Mutational analysis of a nanobody designed against a DUF2493 protein

The target is a DUF2493 domain-containing protein from Eubacteriales, with the sequence: MQKKRREKAVKLAIVGSRTMGEEFYELLEKNVPNGVTTILSGGAKGADSLARRVAQERKIPLEEILPNYKIFGKMAPIVRNREIVQKADLVLCLWDGASPGTRNVIALCMELNKPFQLLEPEL

The starting nanobody, numbered sequentially along its chain, is: QVQLQESGGGLVQAGGSLRLSCAASGRTSSLFSMGWFRQAPGKEREFVATILLKAGITYYTDSVKGRFTISRDNAKNTVYLQMNSLKPDDTAVYYCAANGNKLYEVFGFEGDAYWGQGTQVTVSS

Modelled complex:
Amino acid sequence: MQKKRREKAVKLAIVGSRTMGEEFYELLEKNVPNGVTTILSGGAKGADSLARRVAQERKIPLEEILPNYKIFGKMAPIVRNREIVQKADLVLCLWDGASPGTRNVIALCMELNKPFQLLEPEL
Amino acid sequence: QVQLQESGGGLVQAGGSLRLSCAASGRTSSLFSMGWFRQAPGKEREFVATILLKAGITYYTDSVKGRFTISRDNAKNTVYLQMNSLKPDDTAVYYCAANGNKLYEVFGFEGDAYWGQGTQVTVSS
Repeated sequence: MQKKRREKAVKLAIVGSRTMGEEFYELLEKNVPNGVTTILSGGAKGADSLARRVAQERKIPLEEILPNYKIFGKMAPIVRNREIVQKADLVLCLWDGASPGTRNVIALCMELNKPFQLLEPEL
Repeated sequence: QVQLQESGGGLVQAGGSLRLSCAASGRTSSLFSMGWFRQAPGKEREFVATILLKAGITYYTDSVKGRFTISRDNAKNTVYLQMNSLKPDDTAVYYCAANGNKLYEVFGFEGDAYWGQGTQVTVSS
């Protein structure tokens, strides 16, 4: 008898602007692909809170990667964002078109040749 | 379905400037990103710069950062490469590329991308 195929691990990073409130949950959720086995997020407000809700409602494990200010000081958010992008297989960005933190994540995805999808809702 | 036409190449002295243009025609509304690649004689084609057409976010290879600027005019379906402080090592055929895949990868232009015919840039000492 053939052995069951093992499901492939797929890590999805959900990142985005702190301005992304609950009104954007439906937009985010409908763009989360099937087969995601771990959600990565930064643990902040806005899009990161929506990531937590997606993880909870889809029953997908959540790994929050927090900035380490003791080690990296002012650079902690930048170092944390690089770690998120490096760990992810795919990045889903929910961006207000302005926030510099999310722009930095998109630029990191381009630098590291990390597949990403960019969602820019009207505010 | 999408056609790309480069222009603006030529001969320039080291330290000079050139501005390349790439006009897109056809089904341009489906394009997500555009960029520039270059190929010097005897070398492999290398990435130069890219821009996300809607978001305006740009990325550059290290050797051109601070000297080259990619920009877009979405009303004209055109991207530009402003090349300043040119060096002889910048001599190459410059190719425009465009991609409609919303799942972005910097080197994803090689698969489903549209390519222009190239424009020669020659930088003399």

All structures and changes in binding described here are computational predictions, and none has been checked by experiment.

The first mutant changes the binder's Leu103 to Ile in CDR3, and predicted affinity increases. Leucine lies against target Leu90, Pro115 and Phe116, whereas isoleucine keeps only Leu90. Elsewhere, binder Phe32 gains contact with target Leu118, and binder Lys102 with target Gln117, so the β-branched side chain may help the surrounding loops settle. This mutant becomes the template for further mutation.

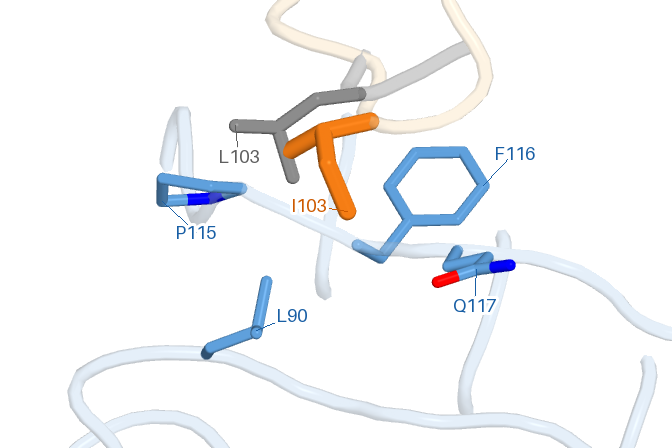
Leu103 to Ile, with the old side chain gray, the new one orange, and target Leu90, Pro115, Phe116 and Gln117 blue. Throughout, dashed lines are the polar contacts of just the one model drawn; the description keeps to bonds found in a majority of the models.

Changing Glu105 to Asn in CDR3 gives a predicted loss. Glutamate rests on target Pro115, while asparagine only grazes that residue and Asn113, perhaps because it is too short to cover the proline ring. The template keeps Glu105.

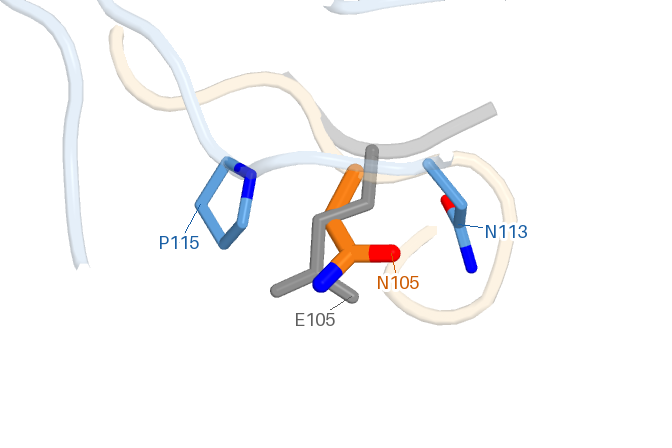
Glu105 to Asn beside target Asn113 and Pro115.

A mutant combining Gly56 to Ala in CDR2 with Ile103 to Phe and Tyr104 to Lys is predicted to bind far worse. In the template, Gly56 has no stable target contact, Ile103 meets target Leu90, and Tyr104 both packs against target Phe116 and shares a backbone hydrogen bond with it. The mutant cannot be placed reliably on the target, so the cause remains unresolved.

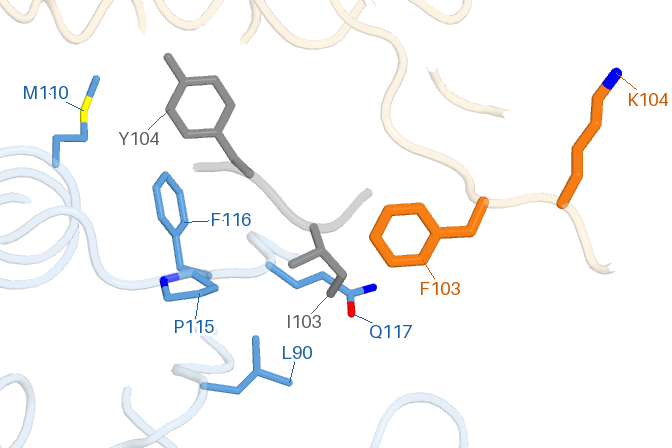
Ile103 to Phe and Tyr104 to Lys, overlaid on the template pose near target Leu90, Met110 and Phe116.

With Ile103 to Phe, Glu105 to Leu and Val106 to Ile together, predicted affinity decreases. Phenylalanine extends from target Leu90 to Pro33, Pro115, Phe116 and Gln117, and leucine adds target Asn113 to the Pro115 contact. Isoleucine preserves valine's packing on target Met110 and its backbone hydrogen bond to Asn113. These broader contacts do not explain the loss.

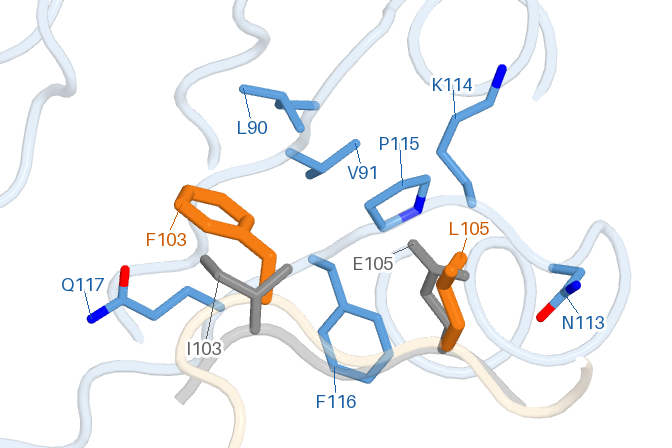
Ile103 to Phe and Glu105 to Leu, with target Leu90 and Asn113 through Gln117.

The single mutation Tyr104 to Pro produces a large predicted loss, and no dependable complex emerges. Proline has neither an amide hydrogen nor an aromatic ring, so it plausibly disrupts both the backbone pairing and the packing with Phe116, which lies in a target strand.

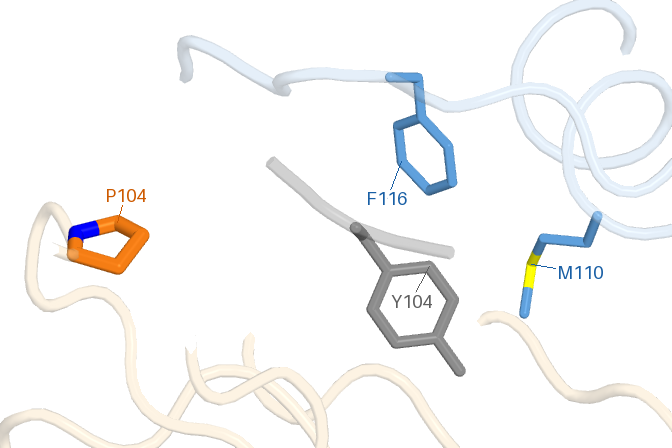
Tyr104 to Pro, overlaid on the template pose beside target Met110 and Phe116.

The mutant carrying Leu52 to Phe and Thr58 to Ile in CDR2, plus Glu105 to Val, probably comes out behind in the prediction. Position 52 keeps target Phe116 but trades Met110 for Leu118 and Glu120, position 58 brushes target Trp95 instead of Met110, and position 105 stays on target Pro115. The binder shifts, bringing its Phe47 onto target Met110 and its Ala55 onto target Glu120. Binder Ile57 leaves target Arg103 and Ile106, and binder Phe32 leaves target Leu118, which may outweigh the new contacts. The template is unchanged.

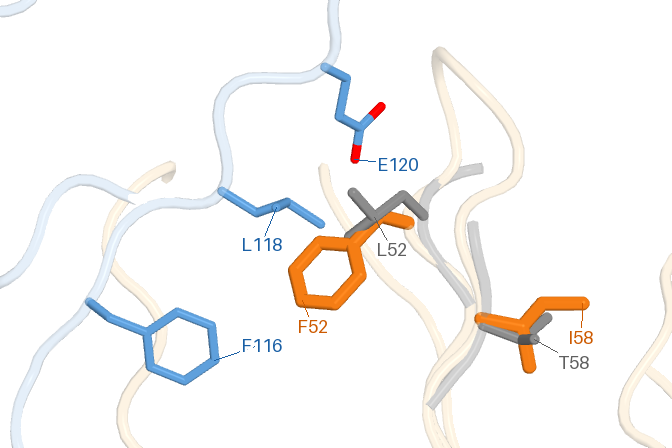
Leu52 to Phe and Thr58 to Ile near target Phe116, Leu118 and Glu120, with the template overlaid on the mutant pose.

Pairing Phe32 to Tyr in CDR1 with Ile103 to Asn decreases predicted affinity sharply. The original residues touch target Leu118 and Leu90, respectively. Polar groups may suit these leucines poorly, but the mutant has no trustworthy pose and neither mutation is tested alone.

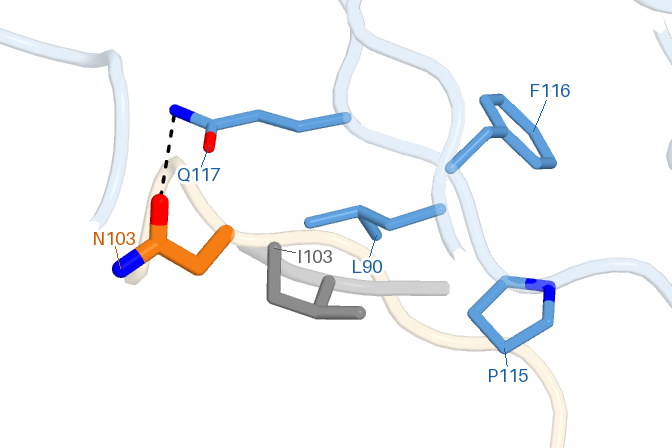
Ile103 to Asn among target Leu90, Pro115, Phe116 and Gln117.

Ile57 to Val, Tyr104 to Phe and Glu105 to Ile together give a predicted loss. In CDR2, valine retains target Ile106 and Met110 but exchanges Arg103 for Trp95. Phenylalanine keeps both interactions with target Phe116 and adds Met110, while isoleucine remains on target Pro115. The shorter reach at position 57 is one possible cause.

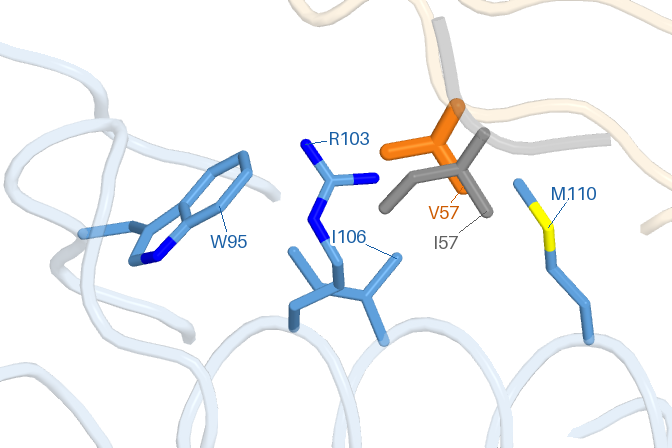
Ile57 to Val facing target Trp95, Arg103, Ile106 and Met110.

A mutant with Tyr59 to Asp, Tyr104 to Phe and Glu105 to Leu is predicted to bind worse. Phenylalanine again adds target Met110, and leucine holds target Pro115. In CDR2, tyrosine spans the target's helical Met110 and Glu111, but aspartate reaches only Met110. Reduced packing and a negative charge near that glutamate may both contribute.

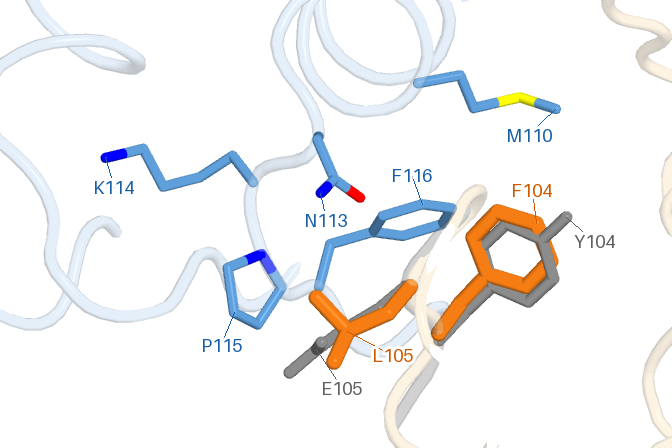
Tyr104 to Phe and Glu105 to Leu beside target Met110, Pro115 and Phe116.

Combining Ile57 to Pro with Ile103 to Tyr leaves the mutant far behind in the prediction. Binder Ile57 normally covers target Arg103, Ile106 and Met110, and binder Ile103 meets target Leu90. Proline could distort CDR2 and tyrosine could crowd its site, although no reliable pose is available to show either.

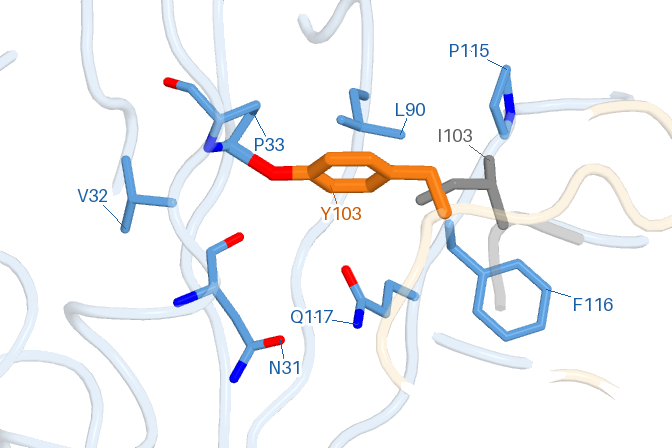
Ile103 to Tyr, with target Pro33, Leu90, Pro115 and their neighbors.

When Thr50 is changed to Gln in CDR2, predicted affinity falls steeply. Threonine makes only glancing contact with target Met110, and the mutant's placement is uncertain. There may be no room here for a longer polar side chain.

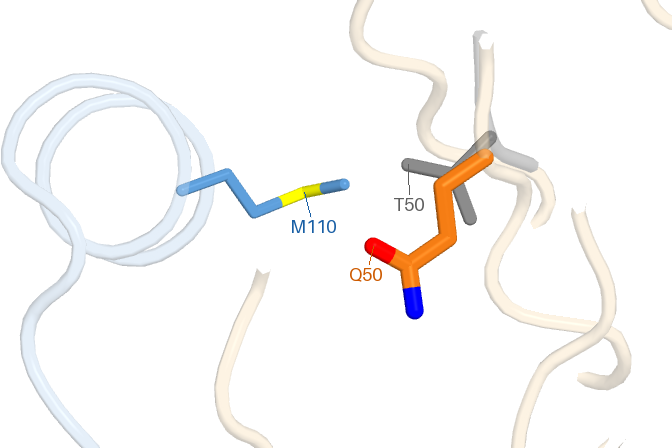
Thr50 to Gln near target Met110.

Tyr104 to Asp brings a large predicted loss, with no well-defined binding mode. Aspartate, unlike proline, can still offer normal backbone hydrogen bonding to target Phe116. The result therefore suggests that the side chain matters too, a small charged group being a poor partner for that aromatic ring.

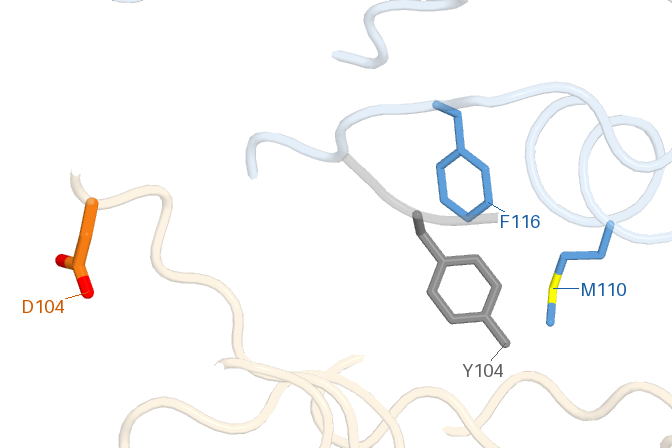
Tyr104 to Asp, overlaid on the template pose beside target Met110 and Phe116.

The mutant with Phe32 to Trp, Ile57 to Trp and Val106 to Leu comes out behind in the prediction. Position 32 loses target Leu118, and position 57 swaps target Arg103 for Trp95. Leucine gives up target Met110 and the backbone hydrogen bond to Asn113, which it now only skims. Binder Leu52 and Lys54 also lose target Met110 and Glu120, respectively, suggesting that the added bulk loosens the fit.

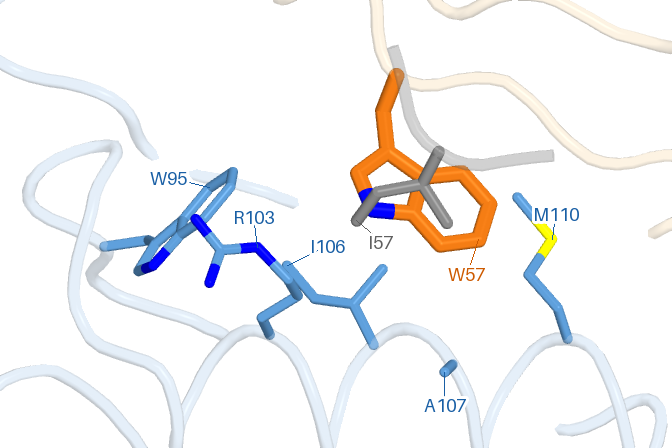
Ile57 to Trp facing target Trp95, Arg103, Ile106 and Met110.

With Tyr104 to Phe, Glu105 to Arg and Phe107 to Gly, the nanobody is predicted to bind better. Phenylalanine keeps its interactions with target Phe116 and adds the nonpolar Met110. Arginine stays on target Pro115 while packing against and hydrogen bonding to Asn113, which position 107 no longer touches. Removing that ring may make room for arginine, but no mutation can be credited alone, and Phe104 also appears in two predicted losses. All three mutations enter the template.

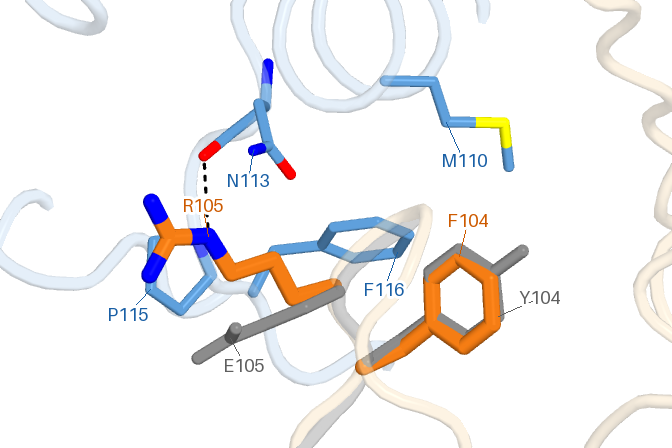
Tyr104 to Phe and Glu105 to Arg with target Met110, Asn113, Pro115 and Phe116.

Arg105 to Ile and Val106 to Ile together yield a predicted gain. Binder Ile105 lies against target Asn113 and Pro115 without arginine's hydrogen bond. Position 106 goes from packing on target Met110 to light contact with it and Asn113, and binder Phe32 loses target Leu118. The contacts do not account for the gain. Both isoleucines appeared earlier in predicted losses, so their value may depend on the surrounding sequence. This mutant becomes the template.

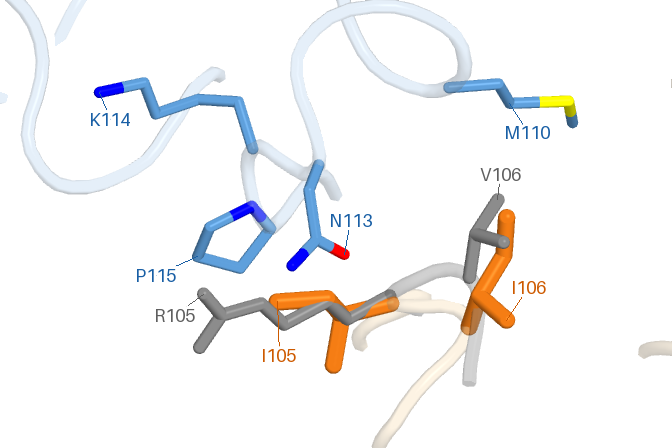
Arg105 to Ile and Val106 to Ile beside target Met110, Asn113 and Pro115.

Changing Tyr59 to Lys decreases predicted affinity. Lysine stays on target Met110 and hydrogen bonds to Asn113 and the backbone of Met110 and Glu111, but no longer packs on Glu111. Binder Phe32 and Ile57 gain target Leu118 and Ala107, respectively. However, binder Lys54 loses its salt bridge to target Glu122, and binder Ile57 and Ile105 leave target Trp95 and Asn113. The new hydrogen bonds apparently cannot compensate, and the template keeps Tyr59.

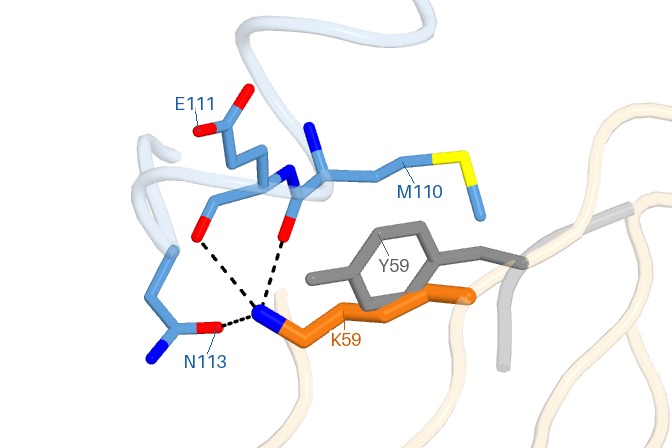
Tyr59 to Lys beside target Met110, Glu111 and Asn113.

The best design overall carries Leu103 to Ile, Tyr104 to Phe, Glu105 to Ile, Val106 to Ile and Phe107 to Gly, all in CDR3. Its interface is modelled with confidence, and it is predicted to bind far better than the starting nanobody.

Its sequence is: QVQLQESGGGLVQAGGSLRLSCAASGRTSSLFSMGWFRQAPGKEREFVATILLKAGITYYTDSVKGRFTISRDNAKNTVYLQMNSLKPDDTAVYYCAANGNKIFIIGGFEGDAYWGQGTQVTVSS

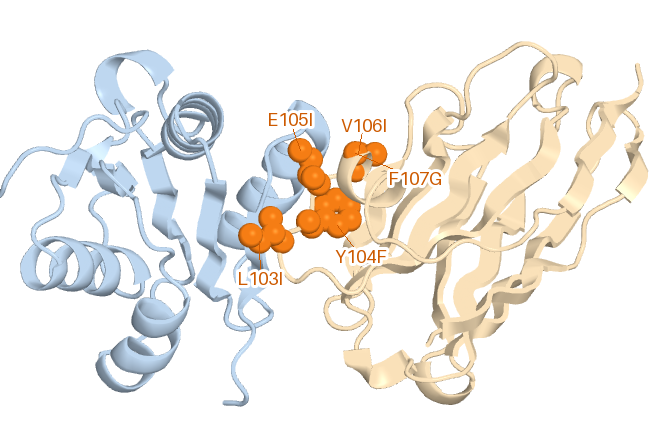
The final complex, with the target pale blue, the binder pale orange and the side chains that differ from the start as orange spheres.

Against this target, the predictions favor largely nonpolar packing around Met110 and Phe116. In CDR3, this means an aromatic residue at 104 whose backbone pairs with target Phe116, and isoleucine at 103 against target Leu90. Position 105 should reach target Pro115 and Asn113, with isoleucine faring best alongside binder Ile106 and Gly107. In CDR2, the predictions favor keeping aliphatic Leu52 on target Met110 and Phe116, Ile57 on target Trp95, Arg103 and Ile106, and aromatic Tyr59 on target Met110 and Glu111. Binder Lys54 pairs with target Glu122, and binder Lys102 rests on target Gln117.

The predictions disfavor proline or aspartate at binder position 104, glutamine at 50, asparagine at 105 and lysine at 59. Aromatic residues at 57 or 103 also appear unfavorable, although they are tested only in combinations. Additional contacts or hydrogen bonds alone are a poor guide to predicted affinity.